The starting design was a nanobody modelled against a helix-turn-helix MarR-type domain protein from Mycobacteriaceae. All structures and binding effects described here were computed, and none is an experimental result.

Target sequence: MRTVRQHSLATLLLYCQRDLLAEFVPFLEERGLTLDQWRILAALQGTEGIPMAELASTAVLPPPSLTRNMDRLVERGSVVRAVDRADRRKVVAVLTPAGKRDVAELRRHEREAERAMADRMGRHRFDSLVAELTELVDPL

Starting nanobody: QVQLQESGGGLVQAGGSLRLSCVASGRIDDNRRMVWFRQAPGKERKFVAAIKGSRTKYAESVKGRFTISRDNAKNTVHLQMNSLKPEDTAVYYCHSRRSFSPIEYWGKGTQVTVSS

Numbering runs sequentially along each chain, without an antibody scheme. The nanobody's CDR3 bridged two target patches. At one, Arg98, Ser101, Pro102 and Ile103 met the target's Ile50, Glu54 and Ser57. At the other, Ser99 and Phe100 met the target's Val137 and Asp138. Nearby, CDR2 residues Lys52 and Arg55 formed salt bridges with the target's Asp138 and Glu135, while binder Arg33, Ala50 and Lys57 packed against target Leu140. In CDR1, Arg27 paired with the target's Glu48.

Each variant was built from and compared with the reference, the best design up to that point.

## Variant 1: Y105R

Y105R ranked lower and was dropped. Tyr105 in CDR3 had only grazed the target's Glu54 and Lys90, yet with arginine the binder could not be placed reliably. Positive charge near that lysine may have been unfavorable, though such light contacts explain little.

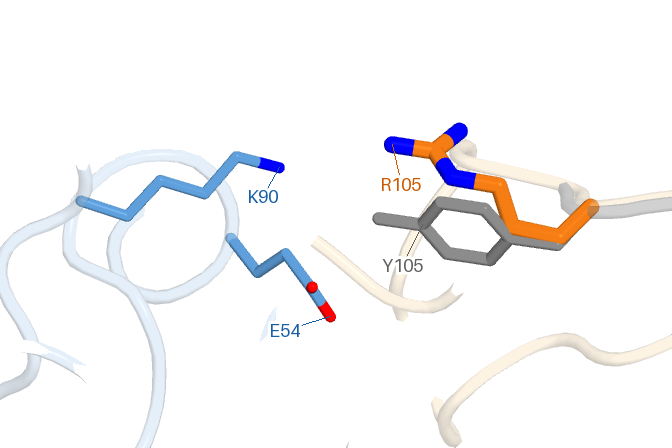
Y105R laid onto the reference pose, with the old side chain gray, the new one orange and target Glu54 and Lys90 blue. Here and below, any dashes link polar atoms that lie close in one sampled model; the discussion ignores those that don't recur across predictions.

## Variant 2: S99Y/S101R

With S99Y/S101R, the modelled interface deteriorated sharply, and the pair was discarded. These CDR3 serines had hydrogen-bonded to the target's Asp138 and Glu54, respectively. No dependable pose remained, perhaps because larger side chains did not fit where small hydroxyls had reached the carboxylates.

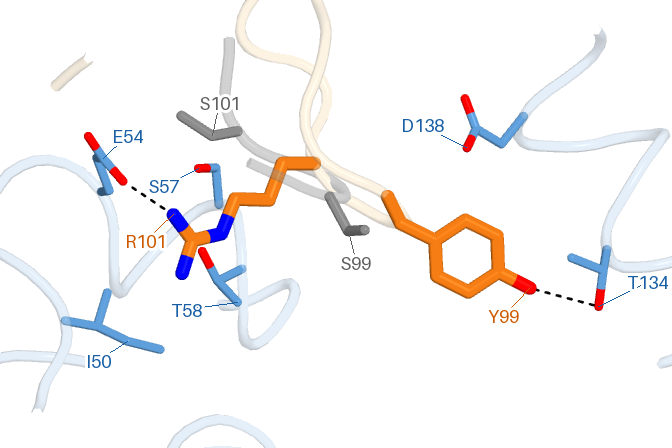
S99Y/S101R with target residues including Glu54 and Asp138.

## Variant 3: N31S/Y105W

N31S/Y105W was predicted to be tolerated, leaving the reference unchanged. In CDR1, Ser31 brushed the target's Thr47 as asparagine had, while Trp105 made no consistent contact. Binder Asp29 gained contacts with target Thr47 and Glu48, and the Phe100 backbone bonded to target Ser57, without net benefit.

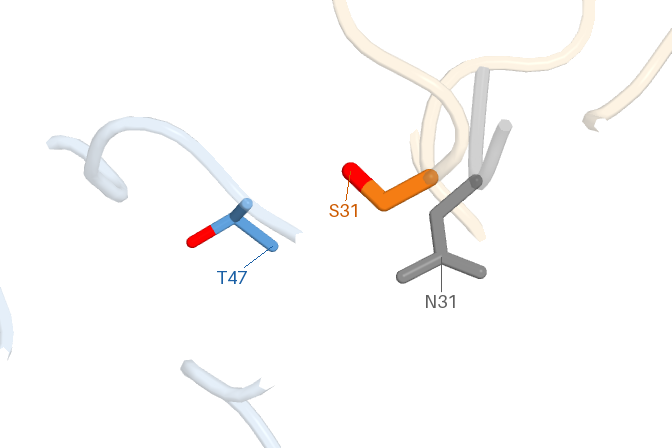
N31S beside target Thr47.

## Variant 4: I51M

I51M ranked level with the reference and was not adopted. Both isoleucine and methionine at this CDR2 position only skimmed the target's Leu140, so the hydrophobic exchange probably had little to act on.

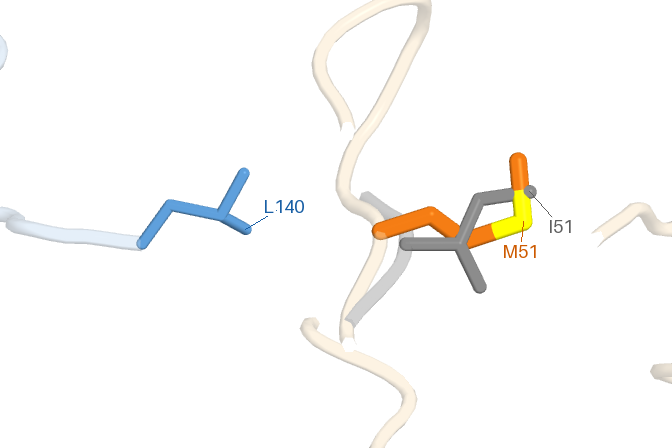
I51M beside target Leu140.

## Variant 5: R98G/S101Y

R98G/S101Y was predicted to be severely damaging and was set aside. Binder Arg98 had packed against target Ile50 and formed a salt bridge with Glu54, which also accepted a hydrogen bond from binder Ser101. Glycine removed one side chain and tyrosine enlarged the other. The pose became uncertain, and either substitution could have been responsible.

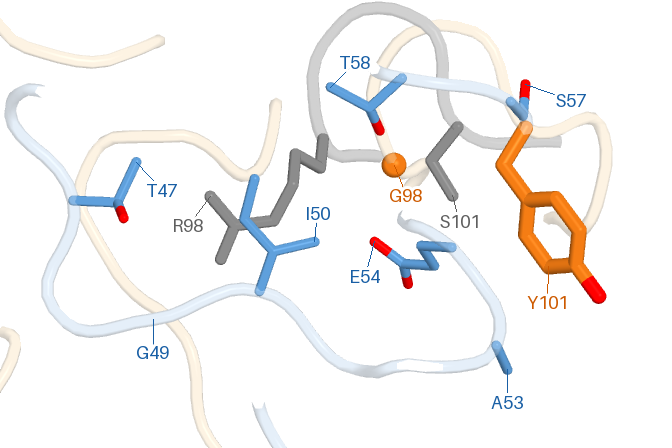
R98G/S101Y with target residues including Ile50 and Glu54.

## Variant 6: R32Y/R98Y

The modelled interface improved with R32Y/R98Y, which became the reference. In CDR1, Arg32 had hardly reached the target's Glu54, whereas Tyr32 packed against it and formed a hydrogen bond. Tyr98 gave up arginine's salt bridge but lay against target Ile50, Pro51 and Glu54. Aromatic rings plausibly suited this partly nonpolar patch, although the two substitutions cannot be credited separately.

The pose also shifted. Binder Arg27 left Glu48 for the target's Asp84 and Ala86, Arg33 bonded to the target's Leu140 backbone, and Ser101 lost its hydrogen bond to target Glu54.

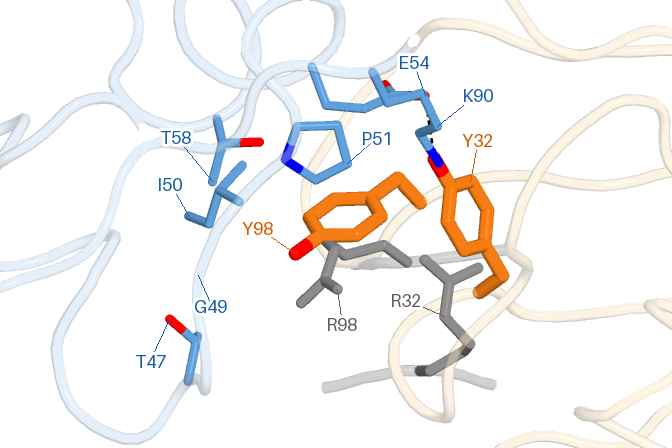
R32Y/R98Y with target residues including Ile50, Pro51 and Glu54.

## Variant 7: I51V

I51V left the modelled interaction essentially unchanged and was not kept. Valine grazed the target's Leu140 just as isoleucine and methionine had, suggesting that side-chain size mattered little at this marginal position.

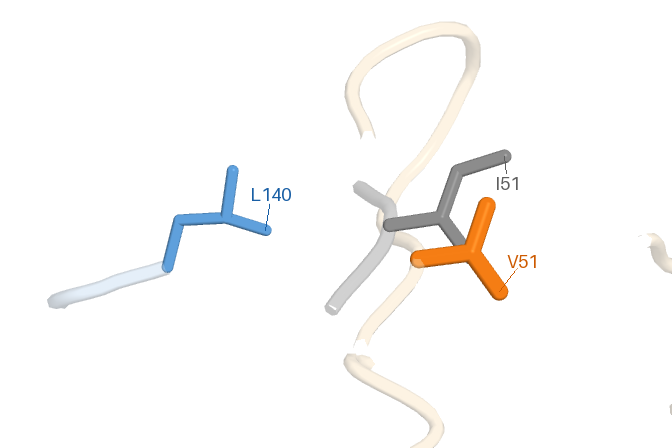
I51V beside target Leu140.

## Variant 8: Y98N

The modelled interaction got weaker with Y98N, so Tyr98 stayed. Asparagine lost the packing against target Ile50 and Pro51 and only brushed Glu54 and Thr58. Binder Arg27 returned to target Glu48 and came near the like-charged Arg85, while binder Arg33 and Arg97 lost hydrogen bonds to the target backbone. This single substitution suggested that the ring's broad surface helped hold the pose.

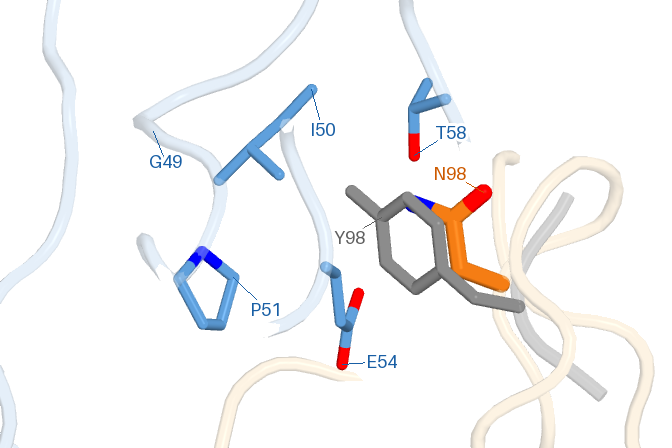
Y98N with target residues including Ile50, Pro51 and Glu54.

## Variant 9: K52Y/Y98L

K52Y/Y98L ranked far lower and was rejected. It removed the charge that paired binder Lys52 with target Asp138 and replaced the ring over target Ile50 and Pro51 with a branched side chain. Disturbing both patches together may explain why no reliable pose emerged.

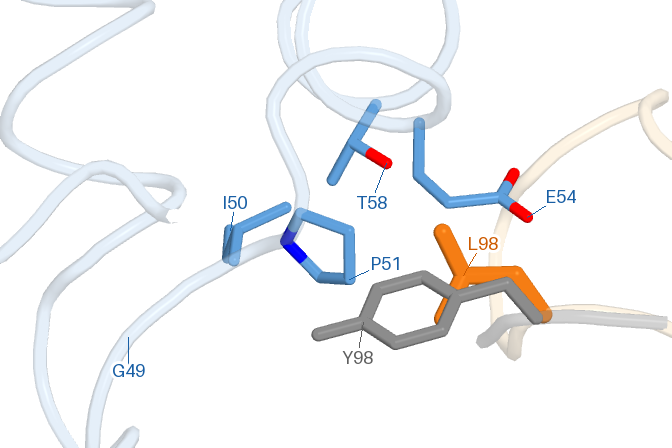
Y98L laid onto the reference pose near target Ile50, Pro51 and Glu54.

## Variant 10: F100I/Y105H

F100I/Y105H made the modelled interface much worse and was not retained. Binder Phe100 had packed against target Val137 and Asp138, with a backbone hydrogen bond to the latter, and Tyr105 now had a hydrogen bond to target Glu54. The shorter replacements may have fallen short of those partners, but the pose was too uncertain to tell.

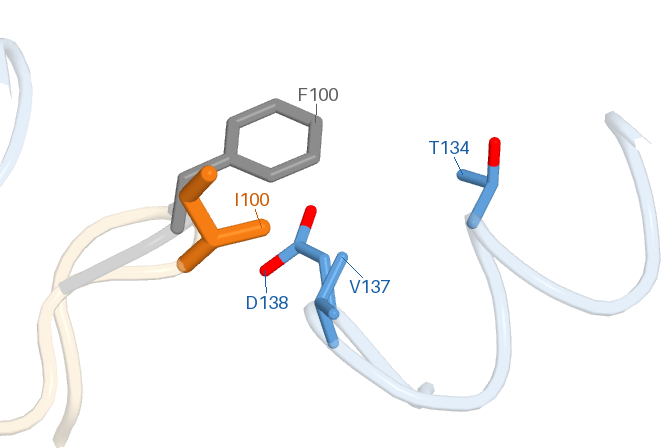
F100I laid onto the reference pose near target Thr134, Val137 and Asp138.

## Variant 11: K52F/Y98R

For K52F/Y98R the prediction was heavily damaging, and the reference stood. Phenylalanine could not reproduce Lys52's salt bridge to target Asp138, and the ring over target Ile50 and Pro51 was gone. No credible pose was found. Arg98 had been compatible with the starting pose, which casts suspicion on position 52 without isolating it.

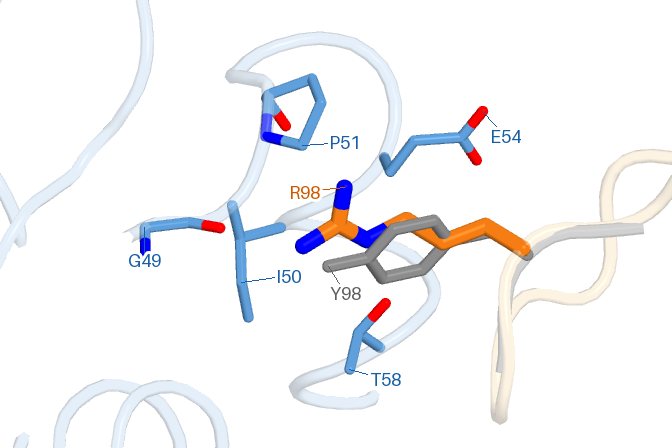
Y98R laid onto the reference pose near target Ile50, Pro51 and Glu54.

## Variant 12: G26S/R55L

G26S/R55L was predicted to be advantageous and was carried forward. In CDR1, Ser26 brushed the target's Asp87, where glycine had grazed Asp87 and Lys90, and neighboring Arg27 gained a backbone hydrogen bond to that aspartate. Binder Arg55 had by now been packing against target Leu140 without its original salt bridge, and leucine kept that packing. A nonpolar partner for Leu140 or a steadier CDR1 could each account for the gain.

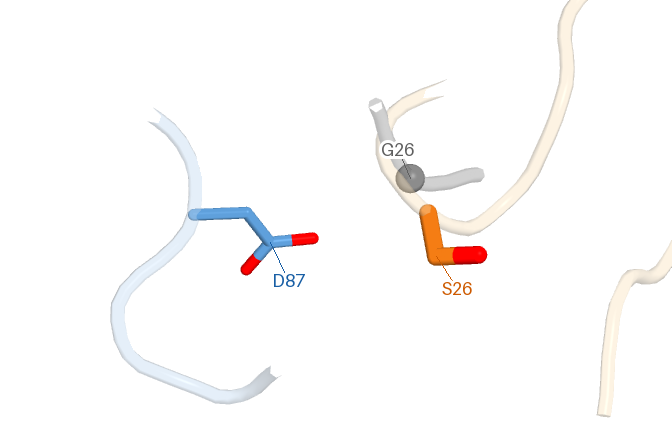
G26S beside target Asp87.

## Variant 13: S101K/Y105H

S101K/Y105H ranked below the reference and was dropped. Ser101 had lightly touched target Glu54, Ser57 and Thr58. In a shifted pose, Lys101 instead packed against target Ala43 and bonded to the backbone of Ala42 and Gln45. His105 lost tyrosine's bond to target Glu54, and binder Arg27 lost its links to target Asp84, Asp87 and Lys90. New salt bridges from binder Lys52 and Arg97 to target Glu135 and Asp138 apparently did not compensate.

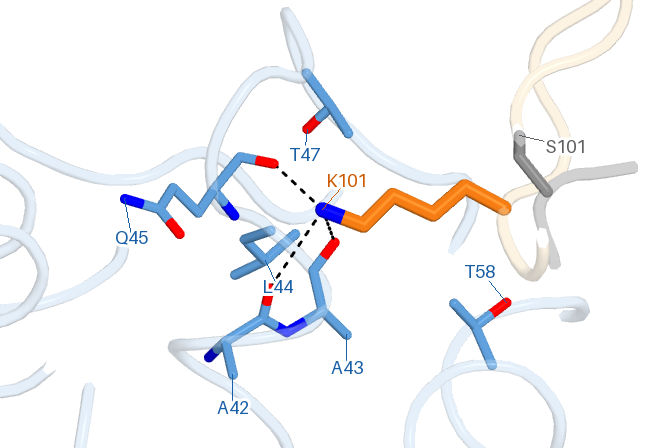
S101K near target Ala42, Ala43 and Gln45, with the old binder laid onto the new pose.

## Variant 14: P102N

The modelled interaction got stronger with P102N, making it the new reference. Proline in CDR3 had made only faint contact with target Ser57, whereas asparagine hydrogen-bonded to it through both side chain and backbone. Proline lacks a backbone NH and a polar side chain, so the new bonding capacity probably contributed. Binder Ser101 also regained its bond to target Glu54, and Arg27 packed against target Asp87.

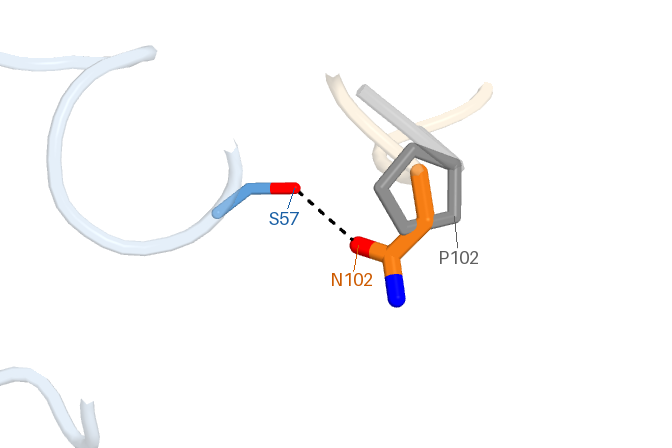
P102N beside target Ser57.

## Variant 15: R97N/F100D

The modelled interface deteriorated greatly under R97N/F100D, which was discarded. In CDR3, Arg97 had bonded to the target's Val137 backbone, and Phe100 had covered target Thr134, Val137 and Asp138. The binder no longer had a trustworthy pose. Trading a ring for negative charge beside Asp138 was a plausible cause, as was losing arginine's reach.

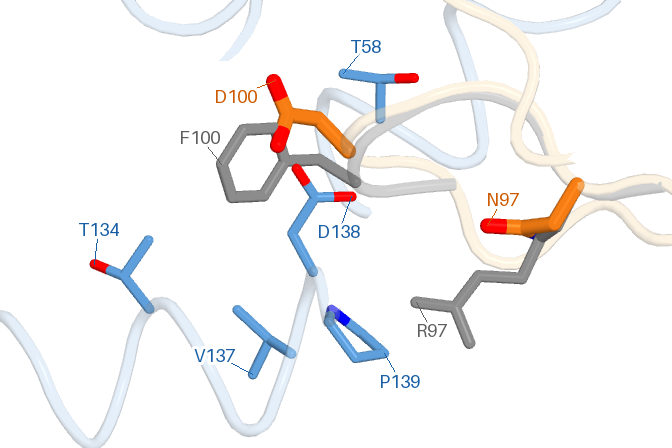
R97N/F100D laid onto the reference pose near target Thr134, Val137 and Asp138.

## Variant 16: F100Y

F100Y was predicted to be neutral, and Phe100 was retained. Tyrosine preserved the packing against target Val137 and Asp138 and the backbone bond to Asp138, though not the Thr134 contact. The shared ring seemed to matter more than the added hydroxyl.

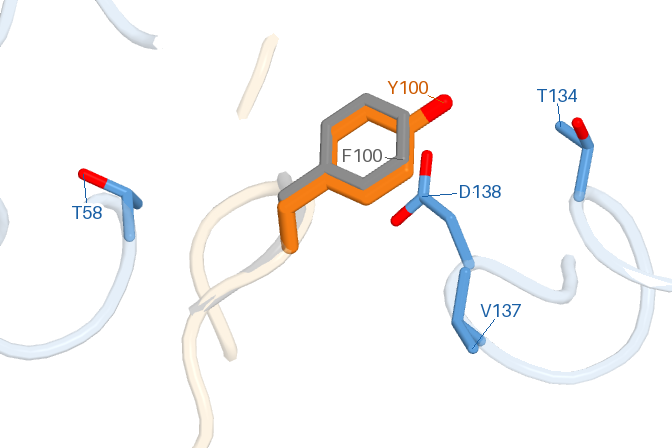
F100Y with target residues including Thr134, Val137 and Asp138.

## Variant 17: K52R/I103L

K52R/I103L ranked much lower and was not adopted. Arg52 kept lysine's salt bridge to target Asp138 and added one to Glu135, while Leu103 lay against target Ile50, Pro51 and Glu54 instead of isoleucine's partner, Ser57. The pose shifted, and binder Arg27 lost its contacts with target Asp84, Ala86 and Asp87. That loss may have outweighed the new contacts.

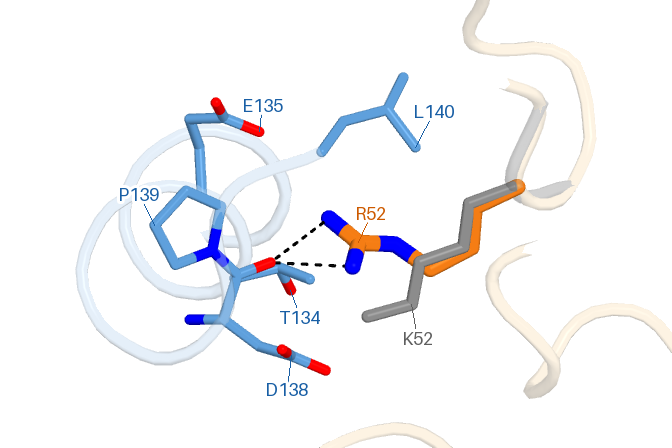
K52R near target Glu135 and Asp138, with the old binder laid onto the new pose.

## The resulting design

The best design was variant 14, carrying G26S/R32Y/R55L/R98Y/P102N. It ranked far above the start, and its interface was predicted with confidence.

Final nanobody: QVQLQESGGGLVQAGGSLRLSCVASSRIDDNYRMVWFRQAPGKERKFVAAIKGSLTKYAESVKGRFTISRDNAKNTVHLQMNSLKPEDTAVYYCHSRYSFSNIEYWGKGTQVTVSS

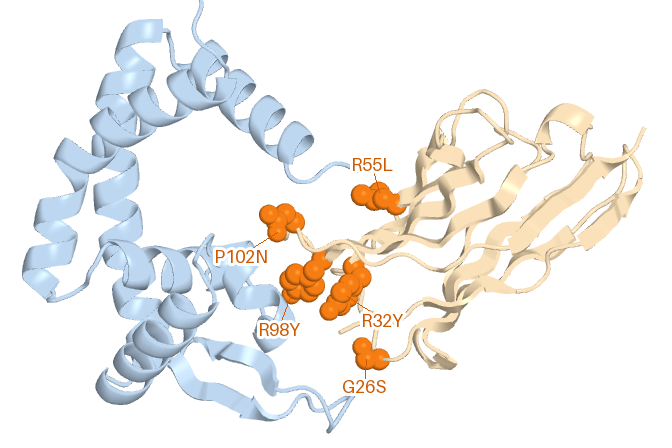
The final complex, with the target pale blue, the binder pale orange and side chains that differ from the start as orange spheres.

## What the predictions favor

Around the target's Ile50, Pro51 and Glu54, the predictions favored tyrosines: binder Tyr98 for packing, and Tyr32 and Tyr105 for hydrogen bonds to the glutamate. Target Ser57 suited compact polar partners, Ser101 and Asn102.

At the target's C-terminal end, the favored arrangement placed an aromatic ring at binder position 100 against Val137, with Arg97 bonding to that residue's backbone. Binder Lys52 and Ser99 engaged target Asp138, while Leu55 and Lys57 packed against target Leu140. Binder Arg27 provided a further anchor on the target loop from Asp84 to Lys90.

The predictions argued against asparagine at binder position 98 and arginine at 105. They also disfavored bulky residues at 99 or 101, nonaromatic residues at 100 and replacement of Lys52, although those were tested only in pairs. Position 51 offered little, and extra salt bridges did not pay when the pose shifted and Arg27 lost its hold.